The target is a thioesterase from Actinoalloteichus.

Target sequence: MTSPESTPMDVPARFGHFGPAQIHFEDLDANGAVHDSRYLLLVERAVMDYWFERGWHYDPPLSRFDDVCLVVRHVAIGFHTPIIGVGPITVHFWIDQVATSSLTYGFHVLSADLSVLHAEGSRTQVRSDPSTHHPITLSVEMVAEAHRLRRPRGFALGG

Starting minibinder: NYRIEISFFPDSASLKYRDENGTVIYFRIRLDPEERELLYSPDNTDFAAFLVDLYLEVVRKALSS

Computed backbone of the complex, before any changes:
């Protein structure tokens, strides 16, 4: 009979990445609510923090990934309960699609305790040639890492 | 509740607003050369955020008139 003290327990199923973020006074409008445009920046920062921790760098010689020039081509965002005031929030994101030259993220902007949905949407980045602006095929390294962010089949989003 | 979508093309951007009342407002703007440089910058999310602020102000004025 094997001791259970080291046996992995069923962890609640989670997918994607949960990145912490902070709301500061500069993010707020005159009513004390976060400017709607600031949500895009919160999402970008959380995504960039993820990749930076995995060796991505904007300076190509320093980057683990050749895919340094990633340009946003599409964003969709639905606004729900406003974020009011300063303090912590959580950005939850995952990848819904890995295409030849692009990654499409899905995301939730949530309260810090994950109980309130503030916003949800998608964000598509394309690897581009910095001189010609043409799309470039994603590197094998980036595709491999992006796969770790794929939303598992069968997960439902929203209510 | 409302939803926005932004798409970037080589020399233009499109913005679409949709709210729960079924109102849809759509803009497509041409980007000048300086704006096109921002589009192909690694930090073009700042440019997207700027466009959101600009267009939501226009939308809000249109809806309140």
């Amino acid at each position: 009979m094997t001791s259970p003290e080291s046996t992995p327990m069923d962890v609640p199923a989670r997918f994607g990445h949960f990145g912490p973020a902070q709301i500061h006074f500069e993010d707020l409008d005159a009513n004390g609510a976060v400017h709607d445009s600031r949500y895009l920046l919160l999402v970008e920062r959380a995504v960039m923090d993820y990749w930076f921790e995995r060796g991505w760098h904007y300076d190509p010689p320093l980057s683990r990934f050749d895919d340094v020039c990633l340009v946003v081509r599409h964003v969709a965002i639905g606004f729900h309960t406003p974020i009011i005031g300063v303090g912590p929030i959580t950005v939850h994101f995952w990848i819904d699609q890995v295409a030849t030259s692009s990654l499409t993220y899905g995301f939730h902007v949530l309260s810090a305790d994950l109980s309130v949905l503030h916003a949800e949407g998608s964000r598509t980045q394309v690897r581009s040639d910095p001189s010609t602006h043409h799309p470039i095929t994603l590197s094998v390294e980036m595709v491999a890492e992006a796969h770790r962010l794929r939303r598992p089949r069968g997960f439902a989003l929203g209510g | 509740n409302y939803r926005i979508e932004i798409s970037f093309f080589p020399d233009s951007a499109s913005l679409k607003y949709r709210d729960e009342n079924g109102t849809v407002i759509y803009f497509r703007i041409r980007l000048d050369p300086e704006e096109r440089e921002l589009l192909y910058s690694p930090d073009n999310t700042d440019f997207a955020a700027f466009l959101v602020d600009l267009y939501l102000e226009v939308v809000r004025k249109a809806l309140s008139s």

All structures and binding effects here are inferred by computation, not observed in experiments.

## Trial 1: R3Q+F8M

In the binder's first strand, R3 rests on target G78 and forms a salt bridge with E120, while F8 pairs its backbone with target R73. The variant scores below the starting design. M8 keeps that pairing and reaches V72, but neutral Q3 gives up the salt bridge, a plausible cost.

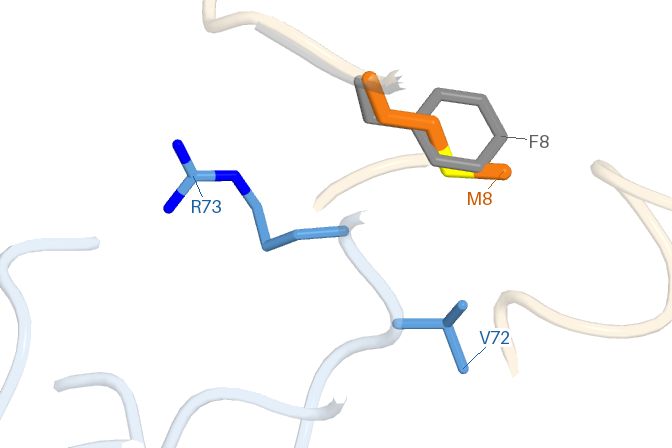
F8M beside target V72 and R73, with old side chains gray, new ones orange and target residues blue. Throughout, dashed lines are the polar contacts of just the one model drawn; the text follows the consensus of the predictions, so the two can differ.

## Trial 2: F8A+A49L

Binder F8 lies against target R73, and A49, in the second helix, against S37 and L41. This pair is inferior by the score. A8 retains its contacts, but L49 touches only L41, and the binder shifts, pulling its T45 off target L40 and L41. Leucine may be too bulky here.

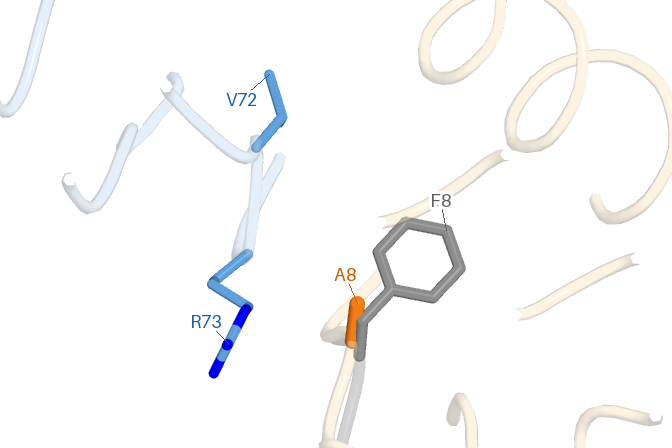
F8A near target V72 and R73.

## Trial 3: F8M+N44T

F8M returns with a mutation at binder N44, which touches target V71 and V72 and hydrogen-bonds to the V72 backbone. The score is about level with the start. Shorter T44 makes no lasting contact, but M8 reaches V72 and binder Y40 gains target V71 and S128, perhaps compensating.

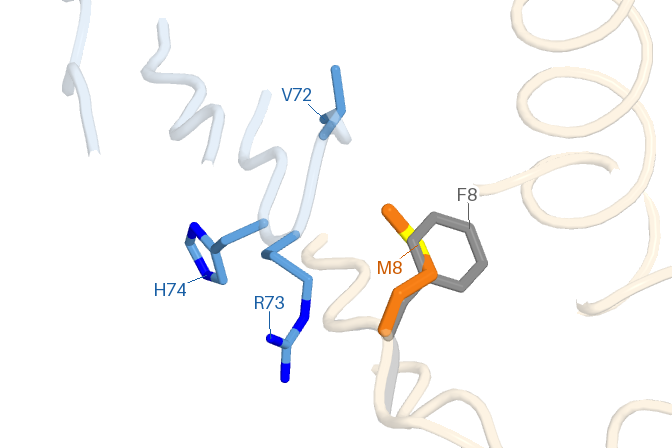
F8M with target V72, R73 and H74.

## Trial 4: E5P+Y40M

Binder E5 lies across target H74 and A76, and Y40, in the first helix, meets H133. The result scores far below the start, and the binder cannot be placed reliably. Proline lacks a backbone NH and tends to distort strands, making it the likelier culprit, though Y40M may contribute.

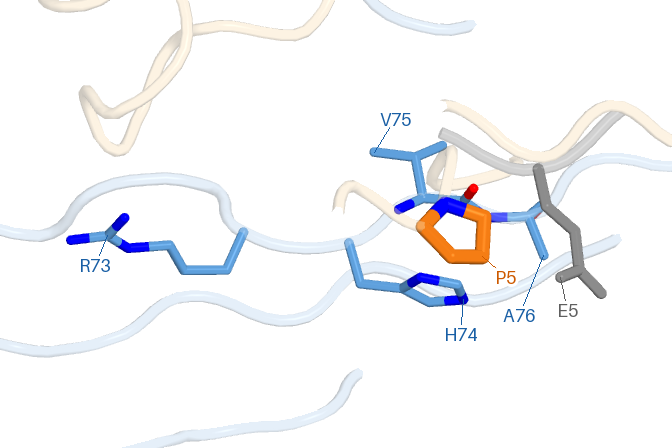
E5P, overlaid on the earlier pose, beside target R73 through A76.

## Trial 5: N1S+K61R

Binder N1 grazes target F79 and H80, while K61 has no regular partner. The variant is superior by the score and becomes the current lead. Neither new side chain explains why. The binder shifts, its Y40 gaining target V71 and S128 while its N44 loses the bond to V72.

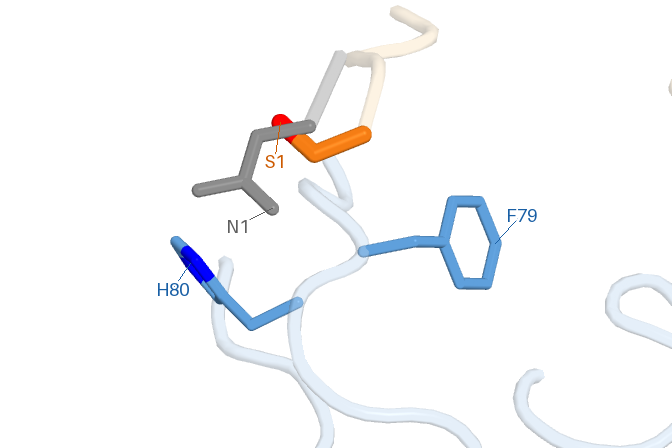
N1S next to target F79 and H80.

## Trial 6: I6S+F8Y+T45S+Y55N

In the current lead, I6 and F8 pair with the backbone of target V75 and R73, Y55 touches target D36, S37 and F79, and T45 has no stable contact. These mutations score far below the lead, leaving the binding geometry uncertain. Small polar replacements for I6 and Y55 may remove too much nonpolar surface.

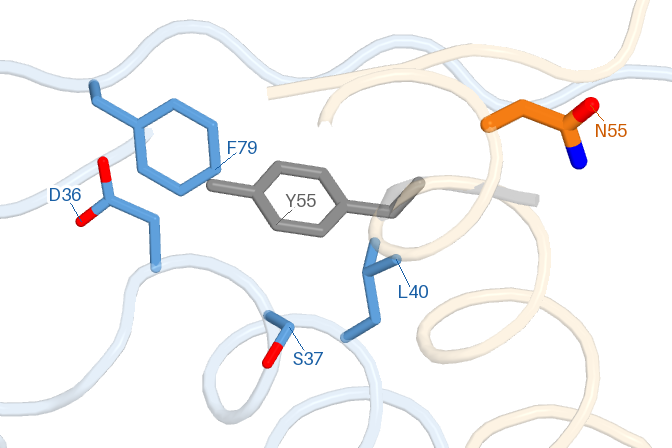
Y55N, overlaid on the earlier pose, near target D36, S37, L40 and F79.

## Trial 7: E5H+L39W+P42Y+A48Y

Binder E5 touches target H74 and A76, and the loop residue P42 meets Y58 and V68. Binder L39 skims V71, and A48 skims L41 and E44. The combination is far inferior by the score. W39 and Y48 both reach V72, but H5 loses H74 and Y42 loses V68. So many large rings may crowd the interface.

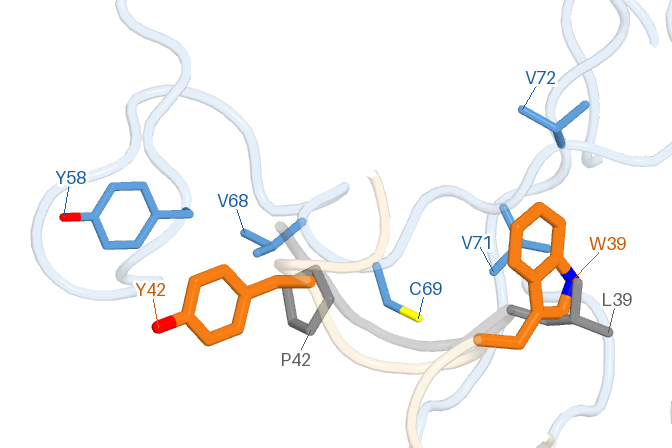
P42Y and L39W among target Y58, V68, C69, V71 and V72.

## Trial 8: I6H+F47W

Binder I6 pairs with target V75, and F47 leans on V72. The variant falls far below the current lead, with no dependable placement on the target. Polar histidine may suit this valine-rich surface poorly, or tryptophan may be too large.

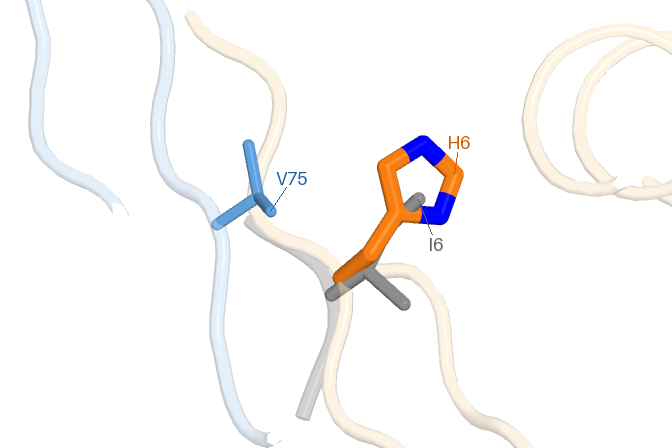
I6H opposite target V75.

## Trial 9: I6A+L39F+Y40F+F47W

Binder I6 and F47 change again, alongside L39, at the fringe of target V71, and Y40, which spans C69, V71, S128 and H133. The design scores far below the lead. A6 keeps its backbone pairing, but F40 loses C69 and S128, and W47 leaves V72. Thinner packing is a possible cause.

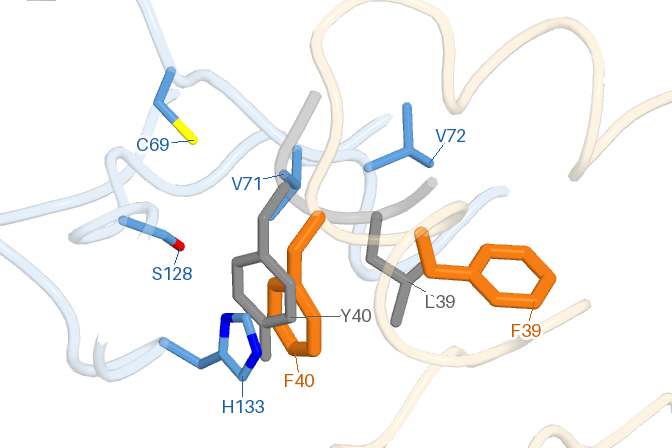
Y40F and L39F near target C69, V71, V72, S128 and H133.

## Trial 10: R18E+Y55F

R18, in the binder's second strand, has no consistent target contact, while Y55 touches target D36, S37 and F79. This pair scores above the current lead and replaces it. Neither new residue holds on to the target, but the binder moves, restoring I4's contact with target F79 and N44's bond to V72. Any benefit is probably indirect.

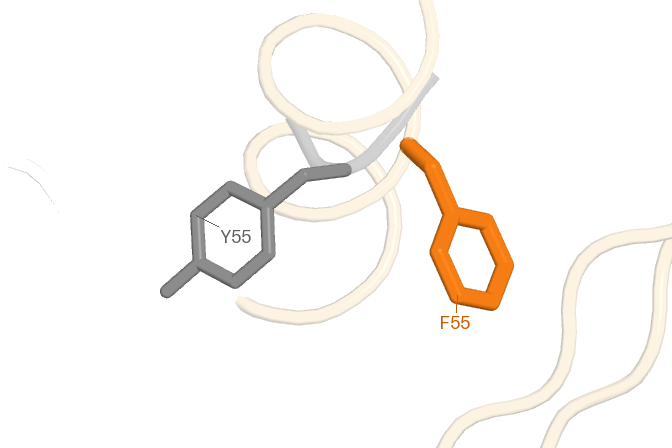
Y55F, with the old binder overlaid on the new pose and no target residue near enough to draw.

## Trial 11: I6M+S41V

Binder I6 now nestles against target V75 as well as pairing with its backbone, and S41 brushes V71. The variant is inferior by the score. M6 keeps only the pairing, and V41 adds no contact. Branched isoleucine may fit this strand better than flexible methionine.

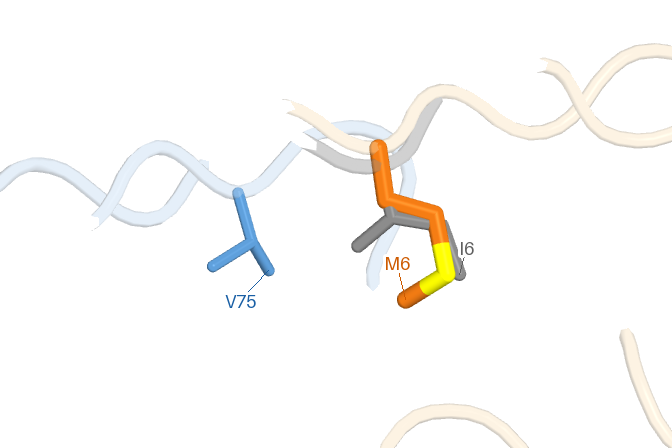
I6M beside target V75.

## Trial 12: D32N+N44Q+V58Y+A62I

Of these binder residues, only N44 engages the target, at V71 and V72. The design is superior by the score, so all four mutations carry forward. Q44, one carbon longer, hydrogen-bonds to the backbone of both target L70 and V72, and binder Y40 regains C69 and V71. That reach is an appealing explanation, although the other mutations may help from outside the interface.

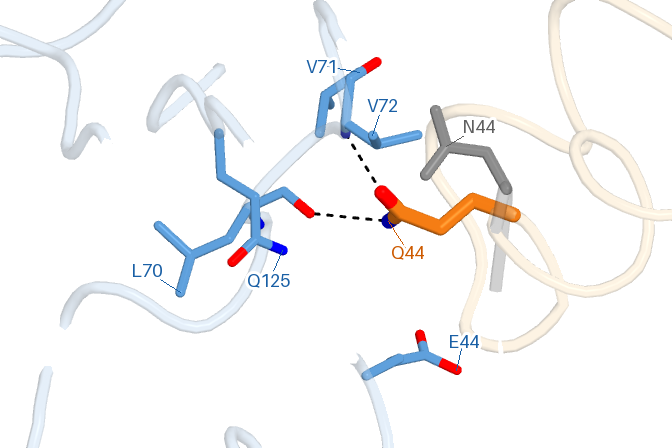
N44Q with target E44, L70, V71, V72 and Q125.

## Trial 13: R36K+Y40V

Binder R36 hydrogen-bonds to target H133, and Y40 covers C69, V71, S128 and H133. The pair scores below the current lead. K36 loses the bond, as does neighboring E37, and V40 keeps only V71 and H133. The shorter side chains seem unable to span these target loops.

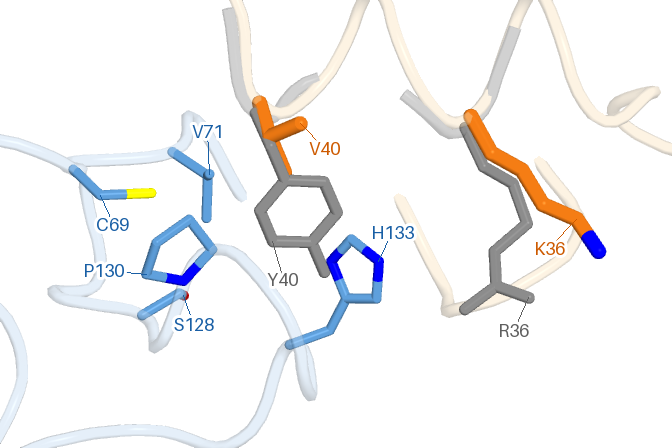
Y40V and R36K near target C69, V71, S128, P130 and H133.

## Trial 14: E37L+V52S

Binder E37 hydrogen-bonds to target H133, while V52 sits against S37 and L40. By the score, the variant is far inferior. Leucine's side chain cannot hydrogen-bond, and S52 only grazes S37, so polar and nonpolar support probably suffer together.

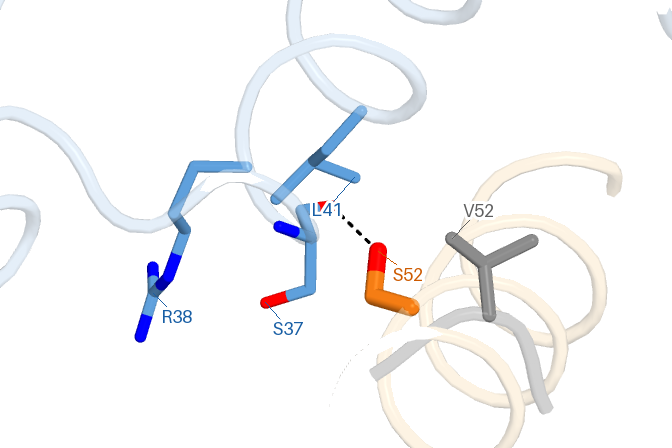
V52S near target S37, R38 and L41, with the old binder overlaid on the new pose.

## Trial 15: Y2F+E5D+E37D+Y40H

Binder Y2 hydrogen-bonds to target D36 and pairs with F79, E5 lies on H74 and A76, and E37 and Y40 both meet H133. The result scores below the lead. D5 gains a hydrogen bond to H74, but F2 lacks the hydroxyl for D36, D37 loses H133, and H40 touches only H133. The losses apparently outweigh the gain.

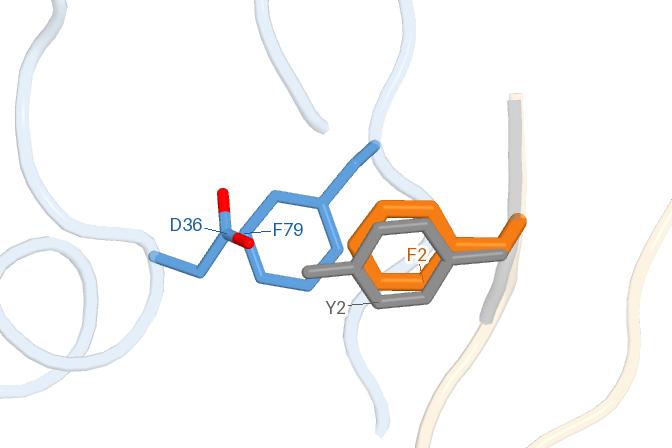
Y2F beside target D36 and F79.

## Trial 16: R3Y+Q44D

Binder R3 rests on target G78, and Q44 bonds to the L70 and V72 backbone. The score is essentially unchanged, and the current lead stays. Y3 touches A76 instead, while D44 keeps V72, loses L70 and brings negative charge near target E44. The contacts do not explain this tolerance, but it cautions against crediting Q44 alone for the earlier gain.

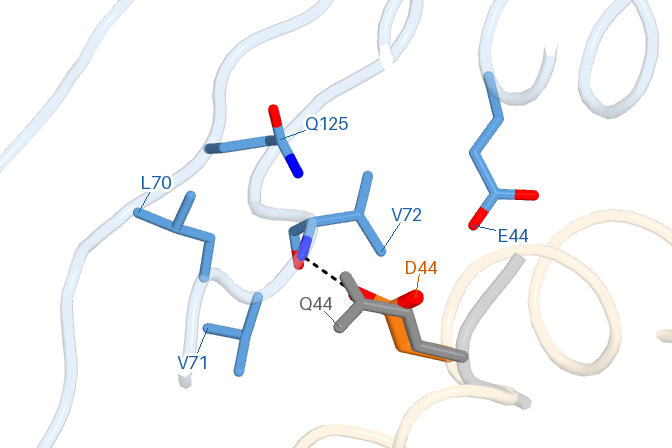
Q44D with target E44, L70, V71, V72 and Q125.

## Trial 17: Y2S+I6F

Binder Y2 engages target D36 and F79, and I6 sits against V75. The variant is inferior by the score. F6 extends to target L40 and V72, but S2 keeps only its backbone pairing. Losing the tyrosine may cost more than the new ring adds.

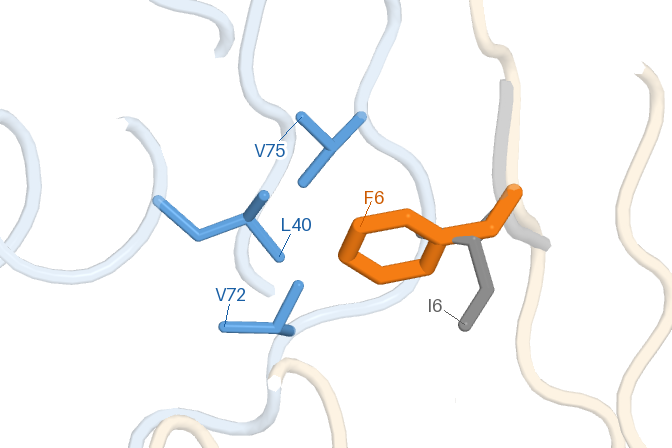
I6F among target L40, V72 and V75.

## What the predictions favor

The best design comes from trial 12 and scores far above the start, carrying N1S+R18E+D32N+N44Q+Y55F+V58Y+K61R+A62I.

Final sequence: SYRIEISFFPDSASLKYEDENGTVIYFRIRLNPEERELLYSPDQTDFAAFLVDLFLEYVRRILSS

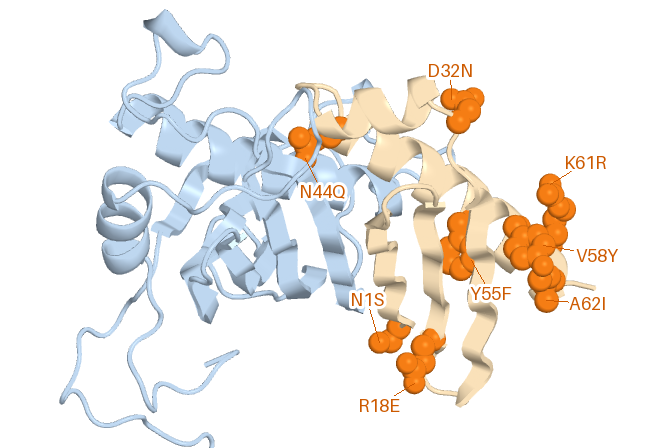
The final complex, with the target pale blue, the binder pale orange and side chains changed from the start as orange spheres.

The predictions favor a binder strand whose positions 2, 4, 6 and 8 pair with target F79, I77, V75 and R73. Tyrosine at 2 offers a ring for F79 and a hydroxyl for D36. Isoleucine appears to suit 6, since every variant replacing it scores lower, though always with other mutations present.

On the binder's first helix, the preferred set is R36 and E37 for hydrogen bonds to target H133, plus Y40 to span C69, V71, S128 and H133. On the second, Q44 offers an amide to the target L70 and V72 backbone, though this position tolerates alternatives. Compact T45, A49 and V52 fit against the target helix bearing S37, L40 and L41, with T45 bonding to target E44 and R123, and D53 to S37.

The modelled results argue against proline in the pairing strand, small or polar residues at 6 and 52, shorter side chains facing H133, and several bulky additions at once. Because the mutations come in groups, each single-position preference remains an inference.